Biochemist: The target is CsoR, a bacterial copper-sensing transcriptional repressor, and the starting design is a 63-residue minibinder.

Target sequence: MSEHPSHSEQLPRLNRAAGQIEGIKRMIGEGQYCVDILTQLRAVRSALKTIELSVLETHMKSCLTDRCCTGEKQRDDQITEIMTLLKKYE

Starting binder sequence: SEDAEAIMNLGKRTLTFILTHEIPPSKADIAYALAEVFLEMGRKNGDDEVARLAQEVVDRFRQ

This is the structural model for those sequences.
Amino acid sequence: MSEHPSHSEQLPRLNRAAGQIEGIKRMIGEGQYCVDILTQLRAVRSALKTIELSVLETHMKSCLTDRCCTGEKQRDDQITEIMTLLKKYE
Amino acid sequence: SEDAEAIMNLGKRTLTFILTHEIPPSKADIAYALAEVFLEMGRKNGDDEVARLAQEVVDRFRQ
């Protein structure tokens, strides 16, 4: 059985982001204005950030419940891992 | 600061989850550690709500 929570609820968001990327490729092929392309690139980046933080949130909640298999040493490793991840956002 | 705002909102949700759900005793150390991280981040970013929620978790799960 999986020892990690499912992140499948993020798939629709990821699919939408993939569609946005395909849209940007068309804009570039059509020679659209660079500011318009930049705007769409930033929108995709924001959408991916939302997915990223949702995955992190699910992981933290999983670590706070019985869904994670942990011993005492594994619990210390989980704390260190989460703190390392959170420091990337400082 | 864009990342800072997003992570502070995540902190509020995570701390609220800890305060509104039954945390297994075996996970108390994780709850405490998360609260200490968000307390420090809330203070550094001037986010009084995150700092308040984090302090409440710290007080509840103090070892």
């Amino acid at each position: 059985m999986s020892e990690h929570p499912s992140h499948s609820e993020q798939l629709p968001r990821l699919n939408r982001a993939a569609g946005q990327i395909e849209g940007i490729k068309r804009m570039i092929g059509e020679g659209q204005y660079c500011v318009d392309i930049l705007t769409q690139l930033r929108a995709v980046r924001s959408a991916l950030k939302t997915i990223e933080l949702s995955v992190l949130e699910t992981h933290m909640k999983s670590c706070l419940t019985d869904r994670c298999c942990t011993g005492e040493k594994q619990r210390d490793d989980q704390i260190t891992e989460i703190m390392t991840l959170l420091k990337k956002y400082e | 600061s864009e990342d800072a705002e997003a992570i502070m909102n995540l902190g509020k949700r995570t701390l609220t989850f800890i305060l509104t759900h039954e945390i297994p005793p075996s996970k108390a150390d994780i709850a405490y550690a998360l609260a200490e991280v968000f307390l420090e981040m809330g203070r550094k970013n001037g986010d009084d709500e995150v700092a308040r929620l984090a302090q409440e978790v710290v007080d509840r799960f103090r070892q």

How does the binder sit?

Structural biologist: Every structure and binding effect here is computed, not measured. The binder lays two helices against a mostly helical site. On helix 1, its Leu10 rests against target Leu56, Glu57 and Met60, and its Phe17 against target Lys61, Leu64 and Thr65. On helix 2, its Ile30, Ala33, Leu34, Val37 and Phe38 cover a hydrophobic stretch including target Leu64, Ile79, Met83 and Leu86. Binder Asp3, Arg13 and Asp29 form salt bridges with target Lys49, Glu57 and Arg75, respectively.

Biochemist: Call the best design so far the baseline. Is F17Y an upgrade over it for binding?

Structural biologist: No, it's predicted to be a sideways move, so Phe17 stays. Tyrosine keeps an aromatic ring on helix 1 against target Lys61 and Leu64 but loses Thr65, while binder Glu2 gains a salt bridge to target Arg45. The added hydroxyl seems to offer little.

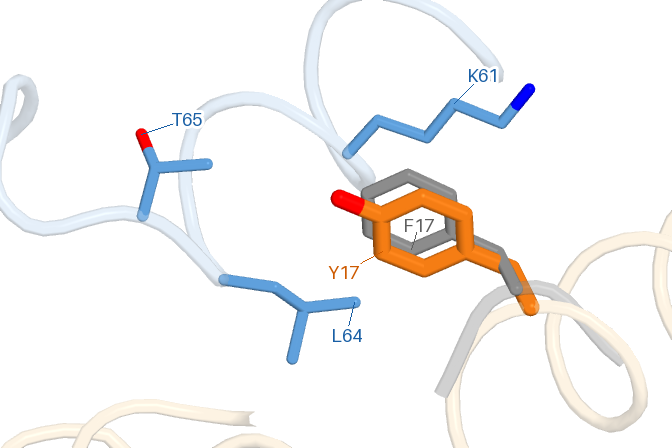
F17Y is shown with the old side chain in gray, the new one in orange, and target Lys61, Leu64 and Thr65 in blue. Here and below, any dashes link polar atoms that lie close in one sampled model; only those that persist from model to model count as bonds in the text.

Biochemist: Consider K27I+M41H. Does it raise, lower or preserve binding?

Structural biologist: It lowers predicted binding, and neither swap is kept. On binder helix 2, Lys27 touches target Leu64 and Met41 touches target Glu90. The variant has no reliable placement on the target, and I can't assign the loss to either swap alone.

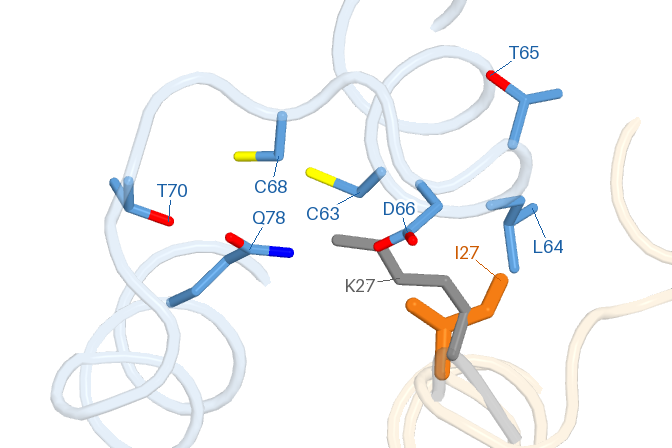
K27I is shown with target residues including Cys63, Leu64, Asp66 and Gln78.

Biochemist: Does A6D+D29K undermine what the baseline already does well?

Structural biologist: No, the prediction is that it builds on it, and both swaps enter the baseline. On helix 1, Ala6 only grazes target Leu53, whereas Asp6 rests against it and pairs with target Lys49. On helix 2, Lys29 trades the old bridge to target Arg75 for one to Asp76 and lies along target Ile79. Binder Glu2 also pairs with target Arg45. Both new charges find complementary partners, so either swap or both could be responsible.

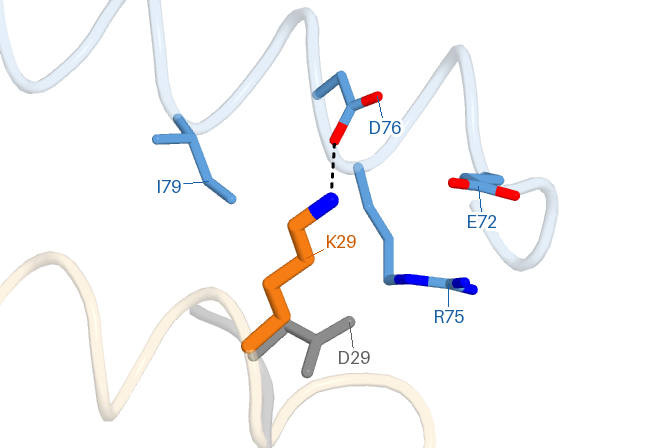
D29K is shown with target Glu72, Arg75, Asp76 and Ile79.

Biochemist: Does the design bind better with I30G?

Structural biologist: No, it's expected to bind worse, so Ile30 stays. In this baseline, that helix 2 side chain meets target Arg75, Gln78 and Ile79, while glycine just brushes target Leu64 and Ile79. Binder Lys29 also loses its hold on target Asp76 and Ile79. Glycine probably leaves a gap and may loosen the helix.

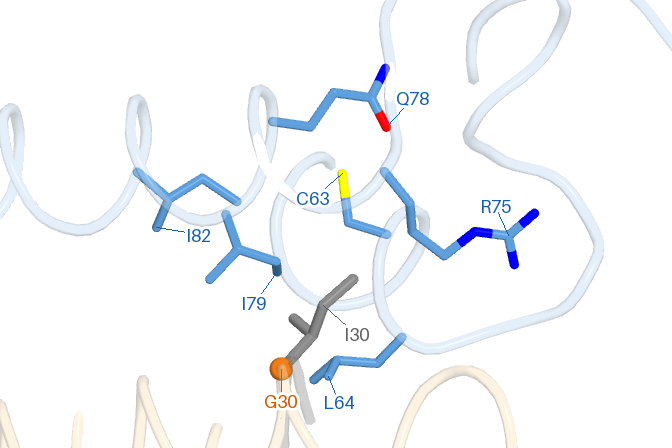
I30G is shown with target residues including Leu64, Arg75, Gln78 and Ile79.

Biochemist: Estimate whether L10F+F17V improves, impairs or maintains binding.

Structural biologist: It's predicted to impair it severely, so the baseline stands. This step enlarges the helix 1 side chain facing target Met60 and shrinks the one facing target Leu64. No dependable pose emerges, so crowding at one site and lost coverage at the other are only possibilities.

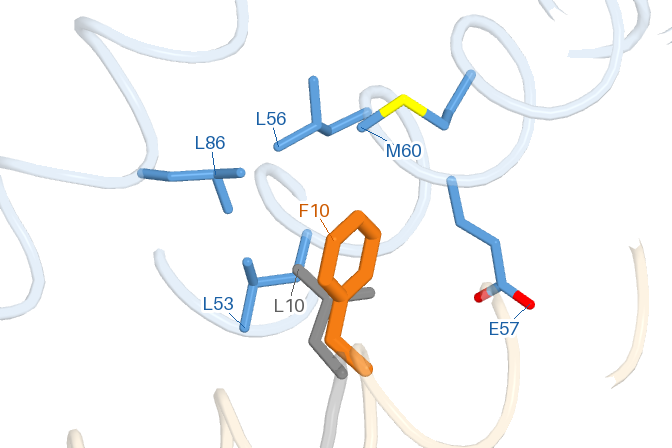
L10F is shown with target residues including Leu56, Glu57 and Met60.

Biochemist: Is complex formation favoured or disfavoured by L10H+F17I?

Structural biologist: Strongly disfavoured in the prediction, and both swaps are dropped. Histidine brings polarity where Leu10 meets target Leu56 and Met60, and isoleucine removes the ring beside target Leu64. Either might hurt, but the binder's placement is too uncertain to read new contacts.

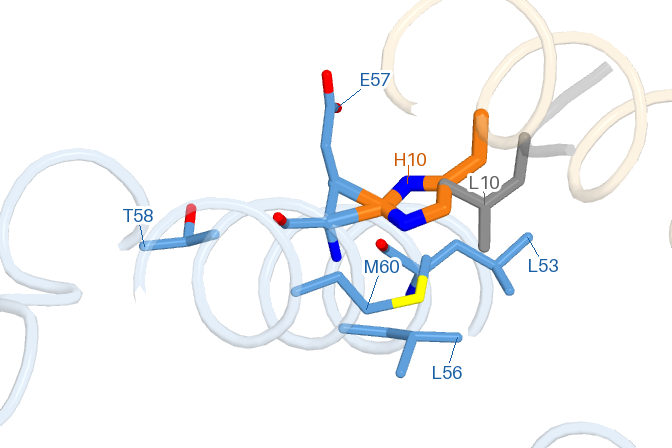
L10H is shown with target residues including Leu53, Leu56, Glu57 and Met60.

Biochemist: Is K27F an upgrade over the baseline?

Structural biologist: No, it's a predicted downgrade and isn't kept. In this baseline, binder Lys27 touches target Cys63 and Leu64 and hydrogen-bonds to target Gln78 and the backbone of Asp66 and Cys69. Phenylalanine lies against target Leu64, Thr65 and Arg75 without those bonds. A rigid, bulky ring may fit poorly beside this target loop.

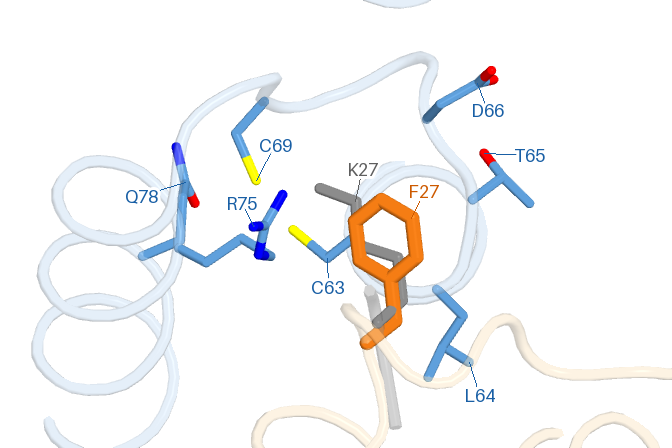
K27F is shown with target residues including Leu64, Thr65, Asp66 and Arg75.

Biochemist: Take S26D. Does it raise, lower or preserve binding?

Structural biologist: It preserves predicted binding, and Ser26 stays. Either residue on helix 2 makes a backbone hydrogen bond with target Arg75, which may be why the side chain matters little. Binder Lys27 loses contact with target Cys63 at no evident net cost.

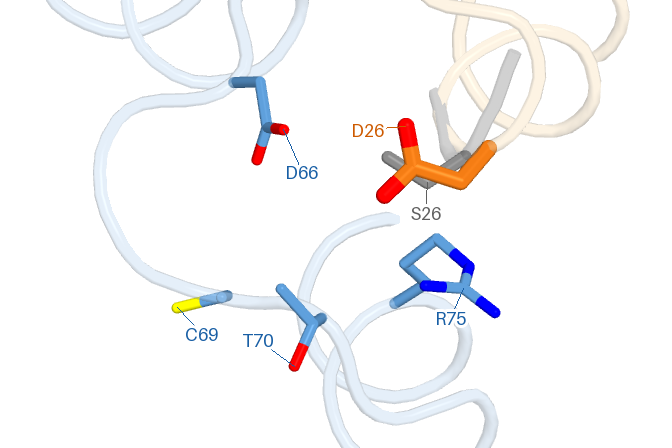
S26D is shown with target Asp66, Cys69, Thr70 and Arg75.

Biochemist: Does F17E+M41E undermine the baseline's strengths?

Structural biologist: Yes, it's predicted to undermine them badly, so it's set aside. One carboxylate replaces the ring covering target Leu64, and another replaces the methionine beside target Glu90. Lost hydrophobic packing and charge repulsion are both plausible, though there is no trustworthy pose to check them against.

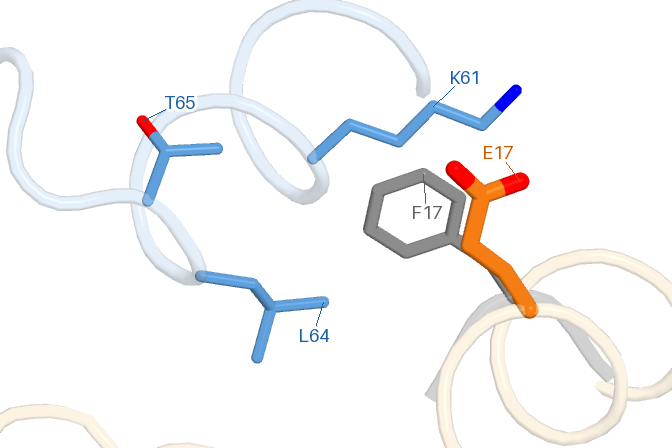
F17E is shown with target Lys61, Leu64 and Thr65.

Biochemist: Does the design bind better with L10K?

Structural biologist: No, modelled binding is worse, so Leu10 stays. Lysine pairs with target Glu57 and reaches Leu53 and Ser54, but abandons Leu56 and Met60. Binder Glu2, Asp3 and Asp6 also lose their salt bridges. The new polar contacts apparently can't repay those losses along helix 1.

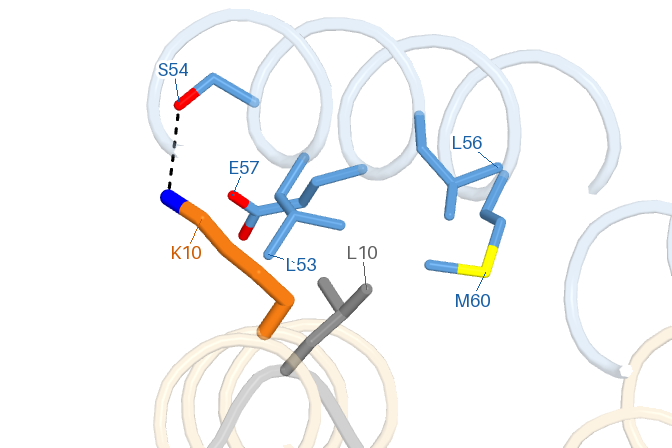
L10K is shown with target Leu53, Ser54, Leu56, Glu57 and Met60.

Biochemist: Would you estimate that I7P improves, impairs or maintains binding?

Structural biologist: It's expected to impair it, and Ile7 stays. Both residues touch target Tyr89, but with proline the binder's salt bridges to target Arg45 and Lys49 disappear, while its Glu5 meets target Ser46 and Lys49. Proline lacks a backbone amide hydrogen and may distort the start of helix 1.

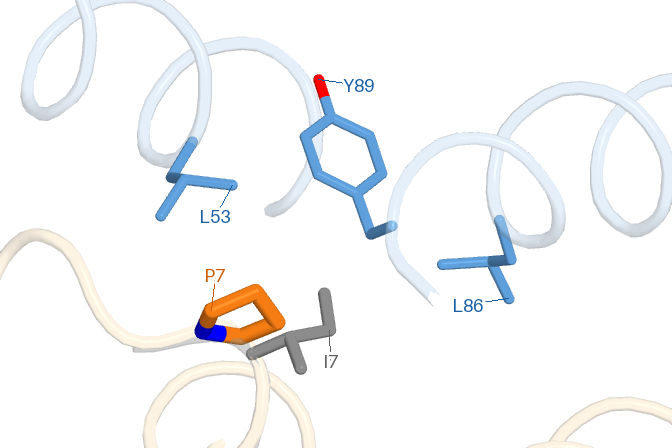
I7P is shown with target Leu53, Leu86 and Tyr89.

Biochemist: Does K27G favour or disfavour complex formation?

Structural biologist: It's predicted to favour it, and Gly27 joins the baseline. Glycine gives up lysine's hydrogen bonds and scarcely reaches target Cys63 and Leu64, while binder Leu34 gains contact with target Met83. The local contacts don't explain the gain. Removing bulk may let helix 2 settle better, which would fit the poorer results with phenylalanine and with the pair containing isoleucine.

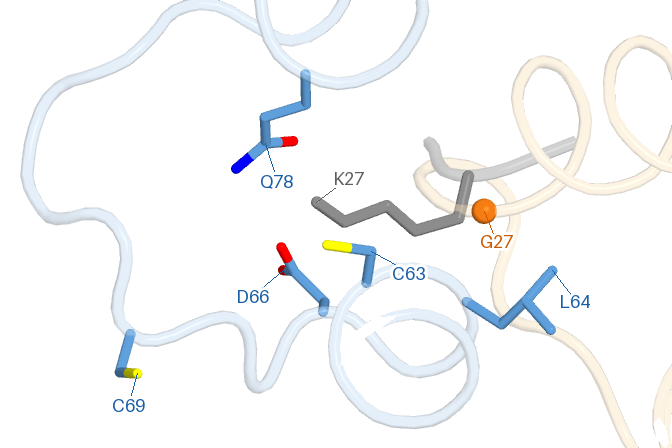
K27G is shown with target Cys63, Leu64, Asp66, Cys69 and Gln78.

Biochemist: Is D3L+E40R an upgrade over that baseline?

Structural biologist: No, it's computed as a sideways move, and neither swap is kept. On helix 1, Leu3 touches target Lys49 without aspartate's salt bridge, though binder Glu2 picks one up. On helix 2, Arg40 turns a like-charge encounter with target Glu90 into a bridge. Some packing is lost, including binder Phe38 against target Leu86, so gains and losses may cancel.

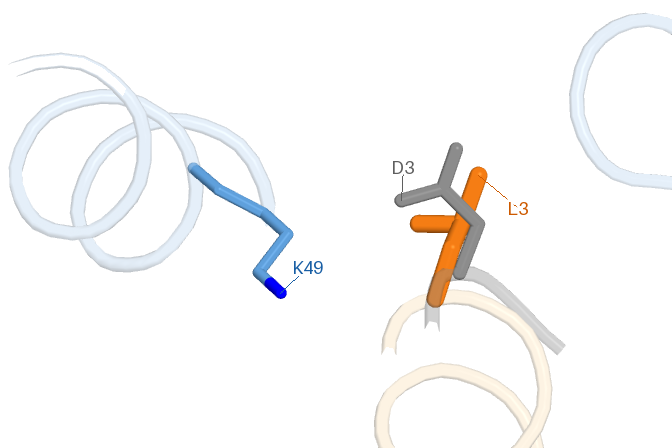
D3L is shown with target Lys49.

Biochemist: Consider L10K on the baseline carrying Gly27. Does it raise, lower or preserve binding?

Structural biologist: It lowers predicted binding sharply, so Leu10 remains. Lysine again pairs with target Glu57 and leaves Leu56 and Met60, and binder Leu34 loses target Met83. Even a new bridge from binder Lys44 to target Glu90 doesn't rescue it. Position 10 seems to need hydrophobic packing in either background.

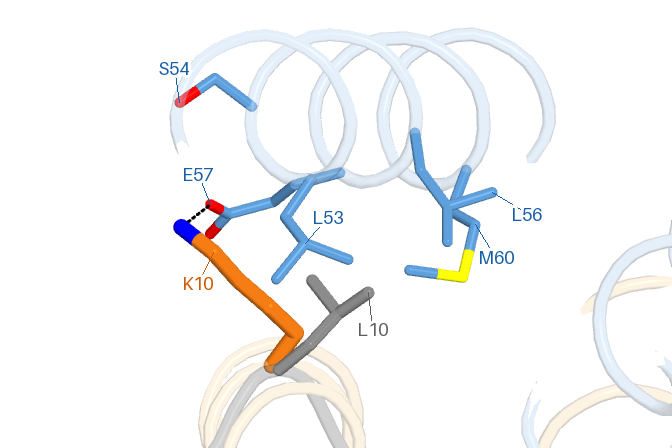
L10K is shown beside target Leu53, Ser54, Leu56, Glu57 and Met60.

Biochemist: Does D6M undermine what the baseline does well?

Structural biologist: No, it keeps pace in the prediction, and Asp6 stays. Methionine loses the salt bridge to target Lys49 but still lies against Lys49 and Leu53, and adds Thr50. Extra packing apparently can stand in for charge pairing at this spot on helix 1.

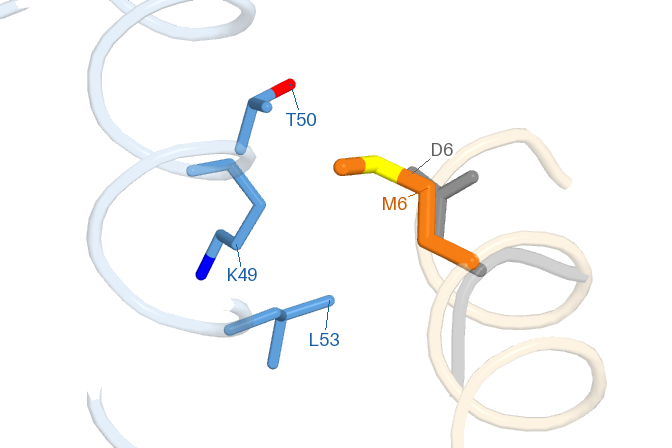
D6M is shown with target Lys49, Thr50 and Leu53.

Biochemist: Does the design bind better with F17A?

Structural biologist: No, predicted binding is worse, so Phe17 stays. The ring spans target Lys61, Leu64 and Thr65, whereas alanine makes no lasting contact. Binder Ala33 and Leu34 also lose target Met83. Together with the tolerated tyrosine, this single swap suggests that helix 1 benefits from an aromatic ring here.

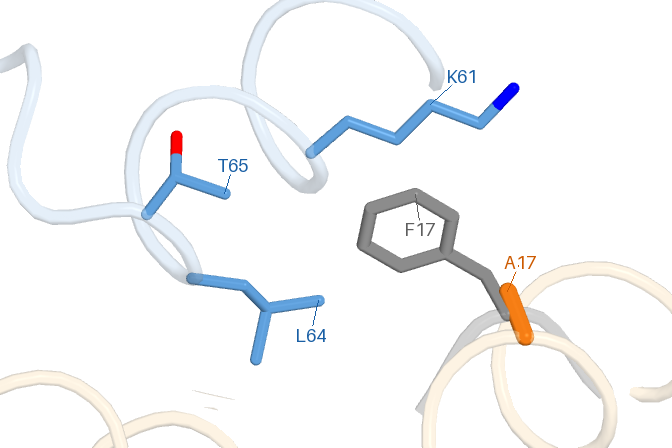
F17A is shown with target Lys61, Leu64 and Thr65.

Biochemist: Estimate whether I23L improves, impairs or maintains binding.

Structural biologist: It's expected to maintain it, so Ile23 stays. From the loop between the binder helices, isoleucine only skims target Leu64, and leucine meets it more fully. However, binder Ala33 and Leu34 lose target Met83, which may offset that gain.

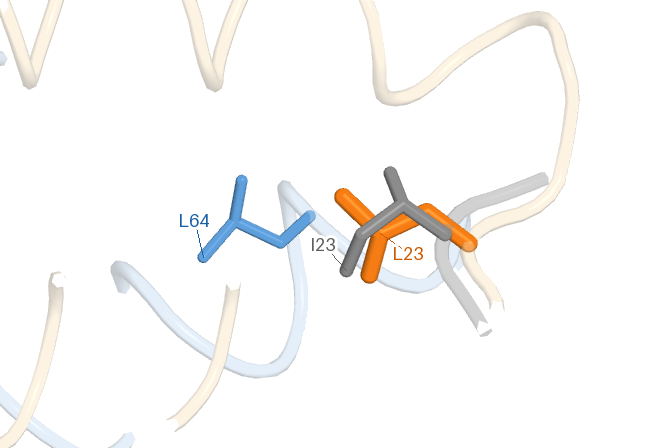
I23L is shown with target Leu64.

Biochemist: Is complex formation favoured or disfavoured by I30L?

Structural biologist: Favoured, by the prediction, and Leu30 enters the baseline. Both side chains reach from helix 2 to target Cys63, Leu64 and Ile79, but leucine exchanges contact with target Arg75 for Ile82. Its branch sits farther from the backbone, which may suit both this hydrophobic patch and the helix.

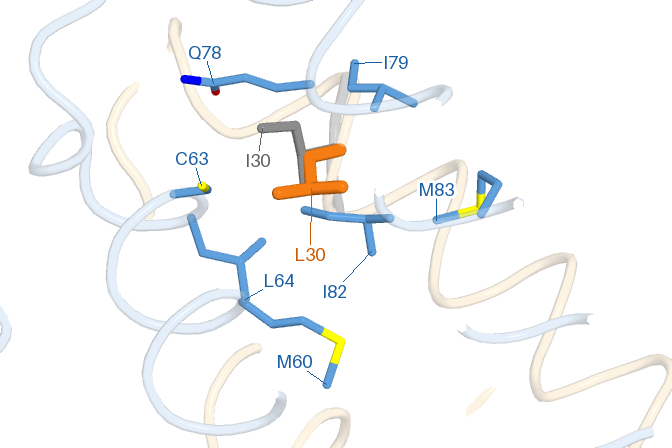
I30L is shown with target residues including Cys63, Leu64, Ile79 and Ile82.

Biochemist: Which design ranks best overall?

Structural biologist: The one carrying A6D+K27G+D29K+I30L. Its predicted binding is far better than the starting design's, and its interface is modelled with confidence.

Final binder sequence: SEDAEDIMNLGKRTLTFILTHEIPPSGAKLAYALAEVFLEMGRKNGDDEVARLAQEVVDRFRQ

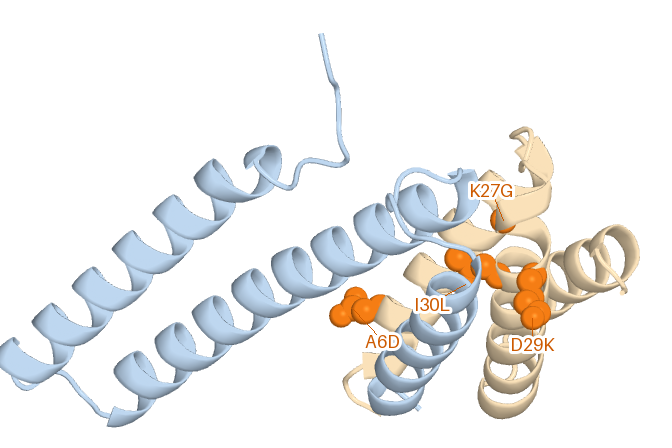
The whole final complex is shown with the target in pale blue, the binder in pale orange, and side chains that differ from the start as orange spheres.

Biochemist: What does this target want from a binder?

Structural biologist: The predictions favour a well-fitted hydrophobic core: binder Leu10 against target Leu56 and Met60, an aromatic ring at binder position 17 over target Leu64, and binder Leu30 among target Leu64, Ile79 and Ile82. At binder position 27, glycine does best of the residues tried.

Around that core, they favour binder Asp6 and Lys29 as a pair, facing target Lys49 and Asp76, although methionine serves about as well at position 6. Binder positions 23 and 26 tolerate the swaps tried, as do 3 and 40 together.

They argue against lysine at binder position 10, stripping the side chain from 17 or 30, a bulky hydrophobic residue at 27, and proline early in helix 1. A new salt bridge appears to be a poor trade when it costs core packing.